Editing a nanobody against a bacterial toxin-family protein

The target is the cytotoxic translational repressor of a toxin-antitoxin stability system from Comamonadaceae, and the stretch modelled here may be only one domain of it. In such systems, a toxin that can slow the cell's own growth is held in check by a partner antitoxin.

Target sequence: MAGGFRVVGRTDRFKKDFARLDAQQQQAVLECIRDLALNPIPTVRRYHCVSNKRPKVYSLDVFPNHSYKMTIQIEGSDVTLRRVGTHKSIDGNP

The binder is a nanobody, a single antibody domain that reaches its target mainly through three loops, CDR1, CDR2 and CDR3. Residues are numbered sequentially along each chain as shown, not by an antibody scheme.

Starting binder sequence: QVQLQESGGGLVQPGGSLRLSCAASGSSISNMFVGWYRQAPGKQREQVATILGNILEVYADSVKGRFTISRDNAKNTVYLQMNSLKPEDTAVYYCNAIEFTRSGGIGESWGQGTQVTVSS

This is the structural model for those sequences.
């Protein structure tokens, strides 16, 4: 359903989360970010809303095994990257 | 469609430095993924460094701390500063750009490559 997004920024928390990842994980995150521009976003990403407040927050899977998630906030077609990490850490504070 | 031209390669001694440039024309690189890849003879092309706007920079483990990717939007150019060069850095270095389209597609462009040789 959703896609064709433009990444315009990231939170300071995302920068810290990203820096803790190893190179393979960081590369997977770049691929996940790239998939946000596709329309529709590939179903393997399991793109879904996790907060419909303001700002709206969505989650995507970084790996097919669902071990890591990336969260984004959306305003129109503009995306800000919020968090990346294990599903446990992200589910408690997306 | 963006078109890419690499420059700055050459022969350098171990421990030396080079700065590669990737000049883009046809479109602004300010919101593209622009990256450097390298390929040594007989090996697969590997990612070296990627920059997404002013948002993220990613490096291969083998170059972290030695290479720095940067961009100059006014010149529509991305740079790779390569310090503490080692013989294993010898390769053809390619610039790659991936642009996001508003229609939900991806455009990908490659440069022709520039040779870097690190040798005594």
């Amino acid at each position: 359903m959703a896609g064709g997004f433009r990444v315009v920024g990231r939170t300071d928390r995302f920068k810290k989360d990203f820096a803790r990842l190893d190179a393979q994980q960081q590369q997977a995150v770049l691929e996940c970010i790239r998939d946000l521009a596709l329309n529709p976003i590939p179903t393997v990403r399991r793109y879904h809303c996790v907060s419909n407040k303001r700002p709206k927050v969505y989650s995507l899977d970084v790996f097919p095994n669902h071990s890591y998630k990336m969260t984004i906030q959306i305003e129109g077609s503009d995306v800000t990257l919020r968090r990346v990490g294990t599903h446990k850490s992200i589910d408690g504070n997306p | 469609q963006v078109q890419l031209q690499e420059s700055g390669g050459g022969l350098v001694q171990p421990g030396g430095s080079l700065r590669l440039s990737c000049a883009a024309s046809g479109s602004s690189i300010s919101n593209m993924f622009v990256g450097w890849y390298r390929q040594a003879p007989g090996k697969q092309r590997e990612q070296v460094a990627t920059i997404l706007g002013n948002i993220l920079e990613v490096y291969a483990d083998s170059v972290k701390g030695r290479f720095t990717i940067s961009r100059d939007n006014a010149k529509n150019t991305v740079y790779l500063q390569m310090n503490s060069l080692k013989p294993e850095d010898t390769a053809v270095y390619y610039c790659n750009a991936i642009e996001f389209t508003r229609s939900g597609g991806i455009g990908e462009s490659w440069g022709q490559g520039t040779q870097v040789t690190v040798s005594s």

The site on the target combines a loop near the start of the chain (R6, V7, V8, G9, R10) with helical residues F14, F18, Q26, L30, I33, R34 and A37, and with L38 and N39 just beyond. In the starting design, CDR1 residue F33 packs against target L30 and I33. From CDR2, T50 rests on L30, I55 covers the V7 to R10 loop, L56 sits against F14 and F18, and V58 lies over F18, Q26 and L30. From CDR3, F100 packs on A37, I106 packs on L38, and G104 pairs backbone to backbone with N39. Binder R102 sits close to target R6, two positive charges near each other.

Every structure and every binding outcome below is computed; none has been measured. Each variant is built on the reference, the best design so far, and replaces it only if it is predicted to be better.

The first variant is L56→F/F100→V. In the reference, L56 packs on target F14 and F18, and F100 packs on A37. Annotation for L56→F/F100→V: predicted affinity-reducing. The reference stays. Neither new side chain is placed with confidence, so there are no contacts to compare. One edit adds bulk in CDR2 while the other removes an aromatic ring from CDR3; either could upset the packing, and the pair cannot say which does.

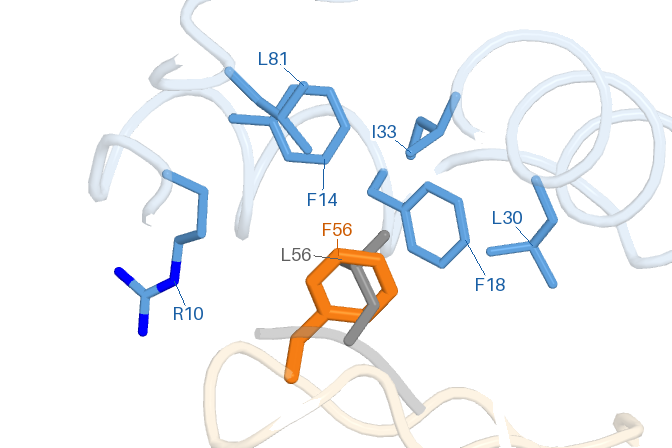
Close-up of L56→F beside target residues R10, F14, F18, L30, I33 and L81, with the old side chain in gray, the new one in orange and the target in blue. Dashes in these pictures mark polar contacts in a single prediction; the text follows the consensus of the predictions, so the two can differ.

Next comes G104→Y. G104 has no side chain, and its contribution is a backbone hydrogen bond with the backbone of target N39. G104→Y in the binder: likely a poorer binder than the reference, which is kept. The model does not settle on a trustworthy position for Y104. A probable reason is that a large, mostly hydrophobic side chain is hard to accommodate where glycine had none.

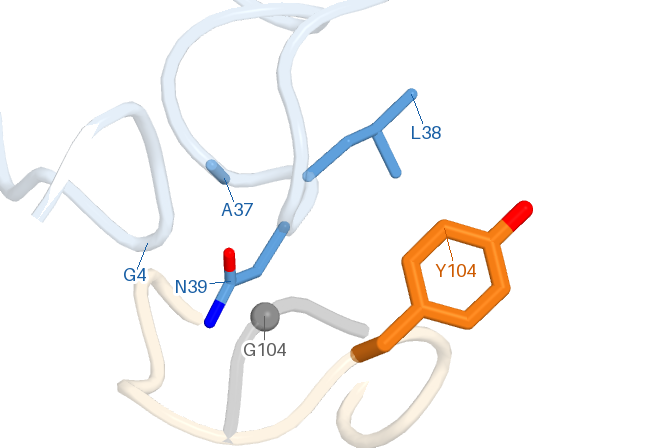
Close-up of G104→Y, with target residues G4, A37, L38 and N39.

I106→Y changes a CDR3 residue that packs on target L38. Predicted binding verdict, I106→Y in the binder: steady. The reference is unchanged. Y106 still packs on L38, which probably explains the small effect: a tyrosine ring offers enough nonpolar surface to stand in for isoleucine here.

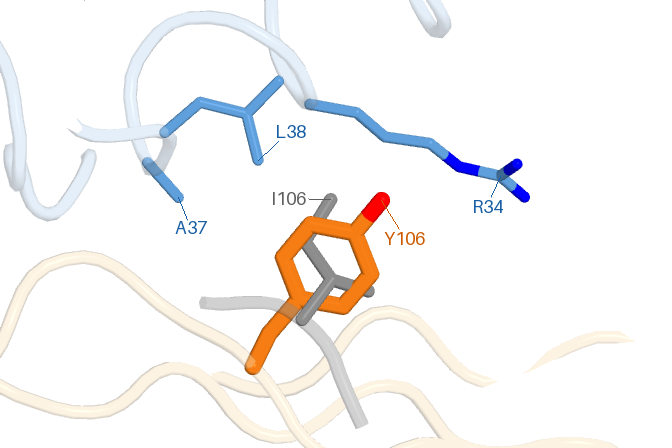
Close-up of I106→Y, with target residues R34, A37 and L38.

L56→W/S103→L returns to CDR2 and adds an edit in CDR3. L56 packs on target F14 and F18, while S103 only grazes N39. My guess is that L56→W/S103→L weakens binding, so the reference carries on as before. Neither W56 nor L103 has a dependable modelled position. Tryptophan is much larger than leucine and may not fit between the binder and the two phenylalanines, though the S103 edit could share the blame.

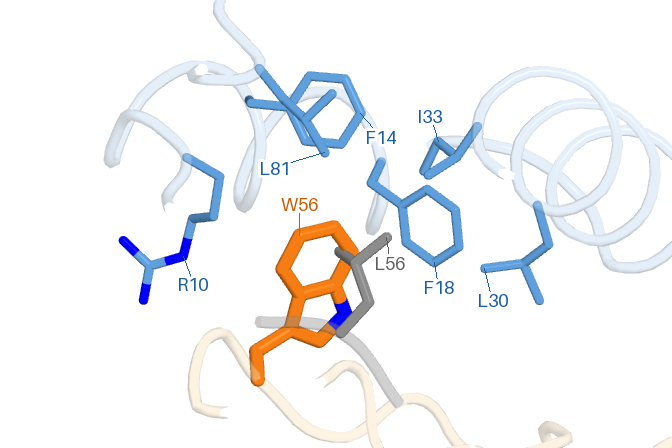
Close-up of L56→W, with target residues R10, F14, F18, L30, I33 and L81.

T101→L/S103→R changes two CDR3 residues with little to lose: T101 has no lasting contact with the target, and S103 only brushes N39. If T101→L/S103→R is made, the binder is expected to bind the target equally well. The reference remains in place. Neither new side chain finds a stable partner. Around them, G104 gives up its backbone bond with N39 and I106 its packing on L38, while G105 gains a backbone hydrogen bond with the backbone of A37. That exchange may be why the prediction comes out level.

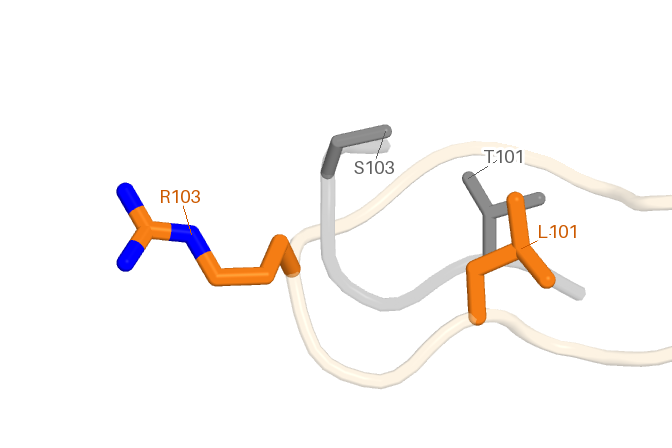
Close-up of T101→L/S103→R, where no target residue is close enough to be drawn.

I98→V trims a CDR3 side chain that lightly touches target R34. Looking at I98→V, the predicted binding verdict is neutral, and the reference stands. V98 keeps the same light touch on R34, as one might expect when one small aliphatic side chain replaces another. The backbone bond between G104 and N39 is absent from this model too, at no evident cost.

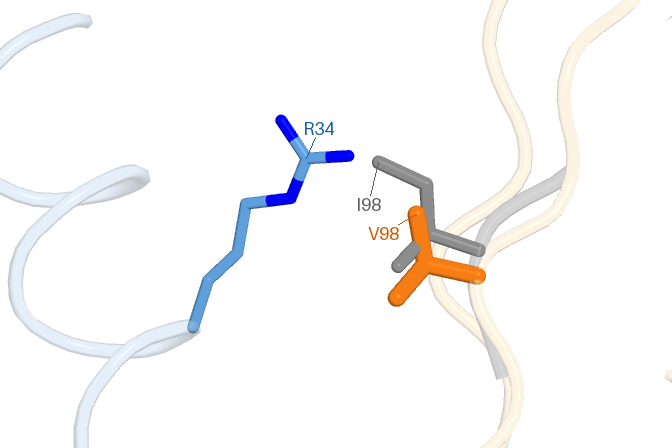
Close-up of I98→V, with target residue R34.

T50→L swaps a small, partly polar CDR2 residue for a larger, greasy one. T50 packs on target L30. Annotation for T50→L: predicted affinity-neutral. The reference does not change. Despite its extra nonpolar surface, L50 meets L30 more loosely than threonine does. The added bulk probably finds no pocket to fill.

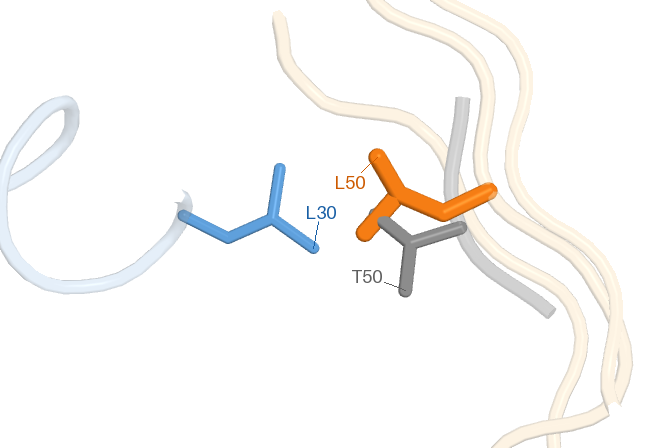
Close-up of T50→L, with target residue L30.

G104→L tests the glycine again, whose backbone bonds to that of target N39. G104→L in the binder: likely a poorer binder than the reference, which is retained. L104 has no reliable position in the model. As with tyrosine, the likely difficulty is a bulky hydrophobic side chain at a position that had none.

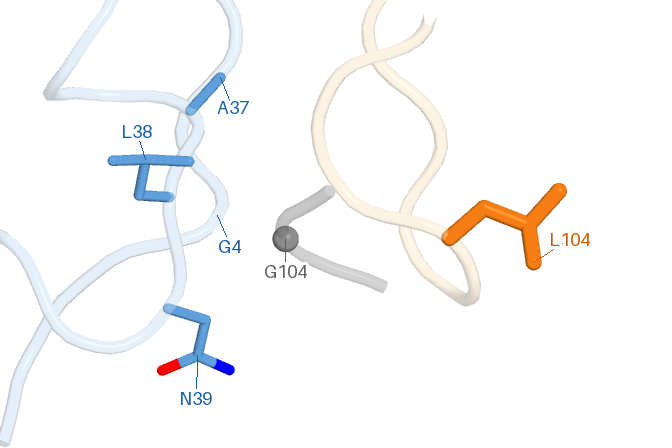
Close-up of G104→L, laid onto the earlier design's pose, with target residues G4, A37, L38 and N39.

F33→L/L56→T edits CDR1 and CDR2 together. F33 packs on target L30 and I33, and L56 on F14 and F18. Predicted binding verdict, F33→L/L56→T in the binder: worsened. The reference holds. The model gives neither replacement a confident placement. Threonine is smaller and more polar than leucine, a poor match for two phenylalanines, and F33→L gives up an aromatic ring; the two effects cannot be separated here.

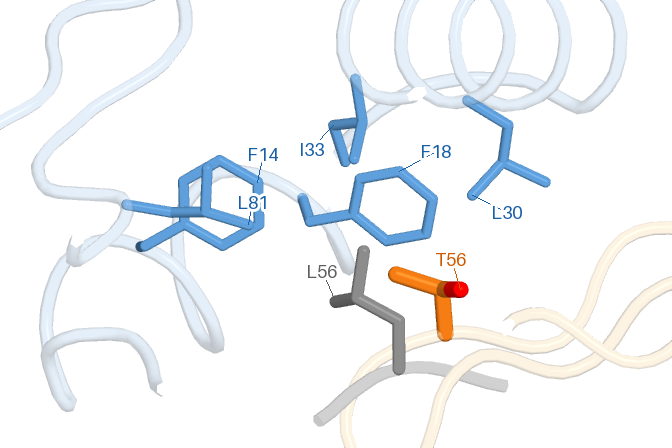
Close-up of L56→T, with target residues F14, F18, L30, I33 and L81.

F33→M/L52→Y also pairs CDR1 with CDR2. F33 packs on target L30 and I33, while L52 does little more than skim I33. My guess is that F33→M/L52→Y strengthens binding, and by a large margin, so this variant becomes the new reference. M33 keeps L30 and I33 and adds R34. Y52 packs on V7 and I33, and its side chain hydrogen-bonds to the backbone of V7. Nearby, L56 gains packing on L30, while I106 loses L38. Tyrosine can pack and hydrogen-bond at once, which leucine cannot, and that probably contributes, but the gain belongs to the pair.

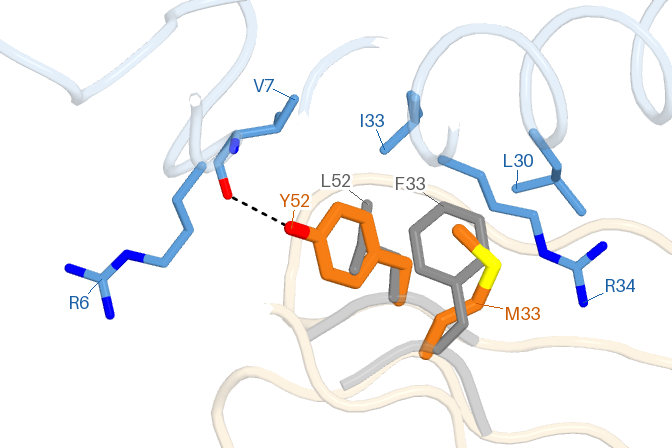
Close-up of F33→M/L52→Y, with target residues R6, V7, L30, I33 and R34.

On this new reference, N54→L/V58→I makes two CDR2 edits. N54 lightly touches target R10, and V58 packs on F18, Q26 and L30. If N54→L/V58→I is made, the binder is expected to bind the target much worse. The reference is kept. Neither new side chain is confidently placed. The contacts do not explain so large a drop from two modest changes, and the pairing leaves open which one matters.

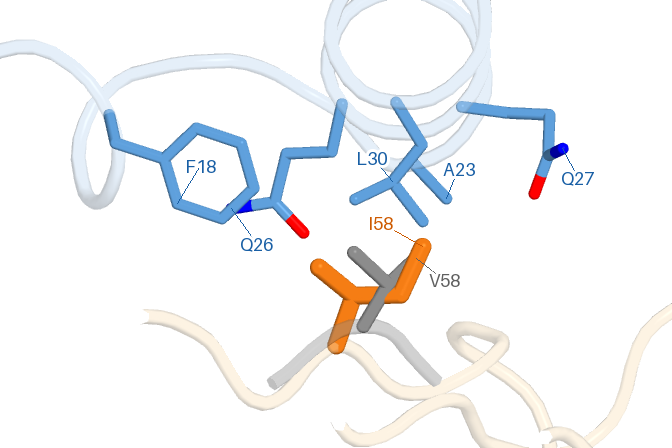
Close-up of V58→I, with target residues F18, A23, Q26, Q27 and L30.

F100→Y/S103→R moves to CDR3. F100 packs on target A37, and S103 has no steady contact. Looking at F100→Y/S103→R, the predicted binding verdict is strongly unfavorable, and the reference stays. The local contacts alone would not suggest this: Y100 packs on both R34 and A37, and R103 grazes N39. The visible loss is elsewhere, in the hydrogen bond from Y52 to the backbone of V7, which may account for part of the drop.

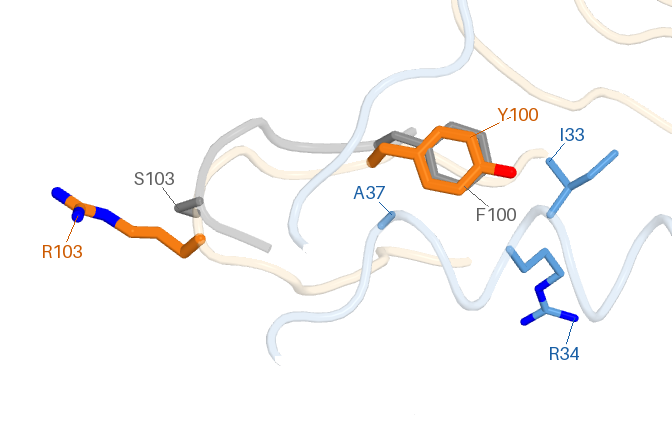
Close-up of F100→Y/S103→R, with target residues I33, R34 and A37.

L56→I is a change of shape more than of chemistry. In the current reference, L56 packs on target F18 and L30. Annotation for L56→I: predicted affinity-neutral. The reference is unchanged. I56 holds F18 and L30 and reaches I33 as well. Isoleucine matches leucine in size and greasiness, which probably explains the even result.

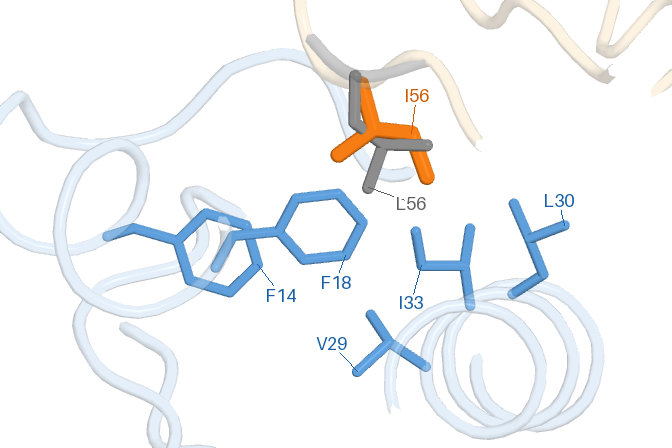
Close-up of L56→I, with target residues F14, F18, V29, L30 and I33.

Y52→N replaces the tyrosine that packs on target V7 and I33 and hydrogen-bonds to the backbone of V7. Y52→N in the binder: likely a far poorer binder than the reference, which stays as it is. N52 has no confident position. Asparagine can still hydrogen-bond, but it is small and polar and has no ring to lay against V7 and I33, so lost packing is the likely reason.

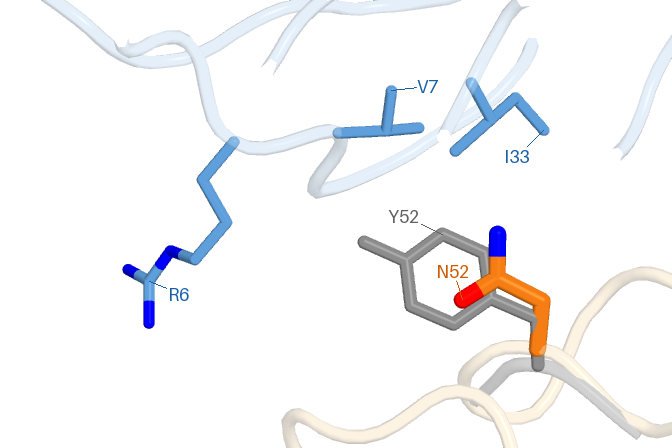
Close-up of Y52→N, laid onto the earlier design's pose, with target residues R6, V7 and I33.

Y52→E/G105→D puts a negative charge at each of two positions. Y52 has the V7 and I33 contacts just described, and G105 in CDR3 lightly touches target A37. Predicted binding verdict, Y52→E/G105→D in the binder: much worsened. The reference remains. Neither acid is placed reliably. Glutamate, like asparagine, lacks the ring and suits nonpolar neighbors poorly, though G105→D may add to the damage.

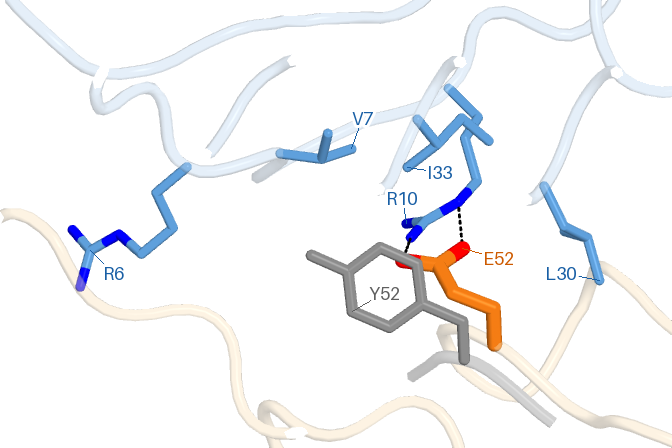
Close-up of Y52→E, with target residues R6, V7, R10, L30 and I33.

V58→M/G104→K revisits two positions. V58 packs on target F18, Q26 and L30, while G104 now only lightly touches G4, A37, L38 and N39. My guess is that V58→M/G104→K leaves binding unchanged, and so the reference is not replaced. M58 keeps all three of valine's partners, while K104 finds no steady contact. I106 gains packing on R34 and L38, but M33 loses I33 and Y52 loses its hydrogen bond to V7. These gains and losses may roughly cancel.

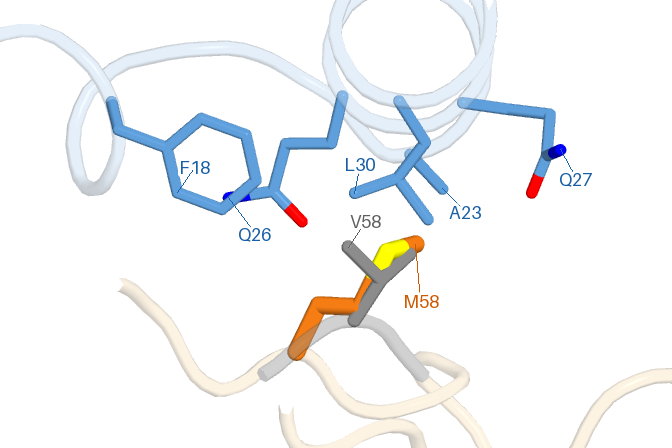
Close-up of V58→M, with target residues F18, A23, Q26, Q27 and L30.

E57→I exchanges a charged CDR2 residue for a greasy one. E57 makes only faint contact with target F18 and Q26. If E57→I is made, the binder is expected to bind the target better, and this variant becomes the new reference. The contacts do not explain the gain, since I57 touches the same two residues just as faintly. A nonpolar side chain may simply sit more comfortably than a charged one near F18.

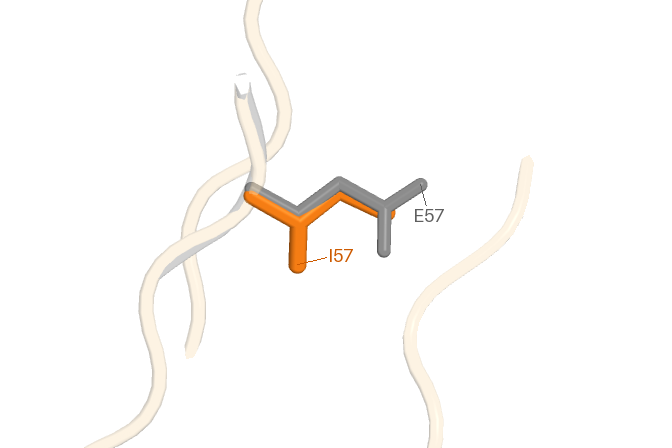
Close-up of E57→I, where no target residue is close enough to be drawn.

T101→L/I106→Y combines two CDR3 edits. T101 has no lasting target contact, and I106 lightly touches target R34 and A37. Looking at T101→L/I106→Y, the predicted binding verdict is favorable, and the variant is adopted as the reference. L101 now skims R6, and Y106 packs on R34. In exchange, L56 loses its packing on L30, and binder E108 loses a salt bridge with R34. An aromatic ring can pack well against an arginine, which may help at Y106, but the two edits share the credit.

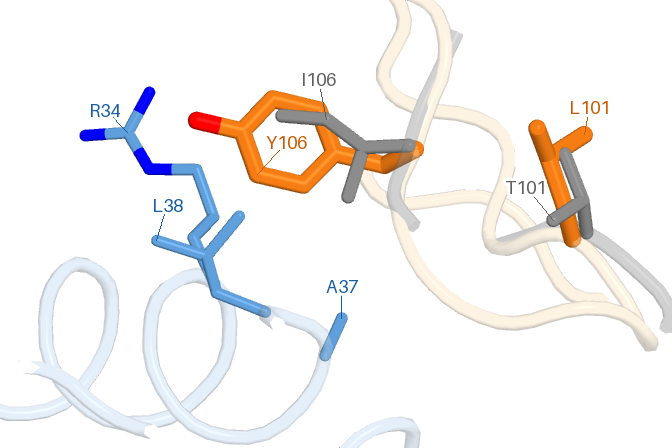
Close-up of T101→L/I106→Y, with target residues R34, A37 and L38.

That last variant is the overall best. It carries F33→M, L52→Y, E57→I, T101→L and I106→Y, and is predicted to bind far better than the starting design.

Final binder sequence: QVQLQESGGGLVQPGGSLRLSCAASGSSISNMMVGWYRQAPGKQREQVATIYGNILIVYADSVKGRFTISRDNAKNTVYLQMNSLKPEDTAVYYCNAIEFLRSGGYGESWGQGTQVTVSS

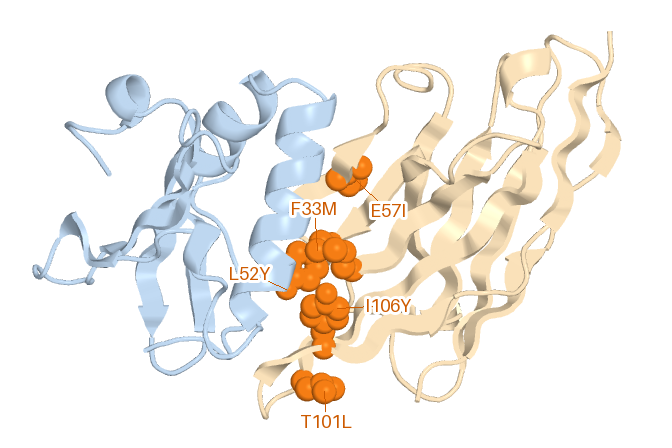
The whole final complex, with the target in pale blue, the binder in pale orange and the side chains that differ from the start shown as orange spheres.

What this target wants, according to these predictions, is a mostly nonpolar surface with a few well-placed polar contacts. Position 52 gives the clearest lesson. The predictions favor tyrosine, which packs on V7 and I33 and hydrogen-bonds to the V7 backbone; asparagine alone is predicted to cost a great deal, and glutamate fares as badly alongside a second edit. At 33, methionine reaches L30, I33 and R34, though its benefit is never separated from that of Y52.

Position 56 wants a mid-sized aliphatic side chain against F18. Leucine and isoleucine are predicted to be equivalent, while phenylalanine, tryptophan and threonine all appear in weaker variants, each with another edit. Valine at 58 covers F18, Q26 and L30; methionine keeps those contacts, and isoleucine is in doubt because it was tried only with N54→L. I55, never edited, covers the V7 to R10 loop throughout. At 57, the predictions favor isoleucine over glutamate, for reasons the contacts leave unclear.

In CDR3, F100 is best left alone: in the final model it packs on R6, I33, R34 and A37, and both variants that change it are predicted to be weaker, though each carries a second edit. Tyrosine at 106 suits R34 in the final design, yet made alone in the starting design it is neutral, so its value may depend on its surroundings or on L101. At 104, keep glycine and avoid bulky hydrophobic side chains; lysine is tolerated alongside V58→M. Finally, R102 still sits near target R6, an unfavorable pairing of like charges that no variant tests.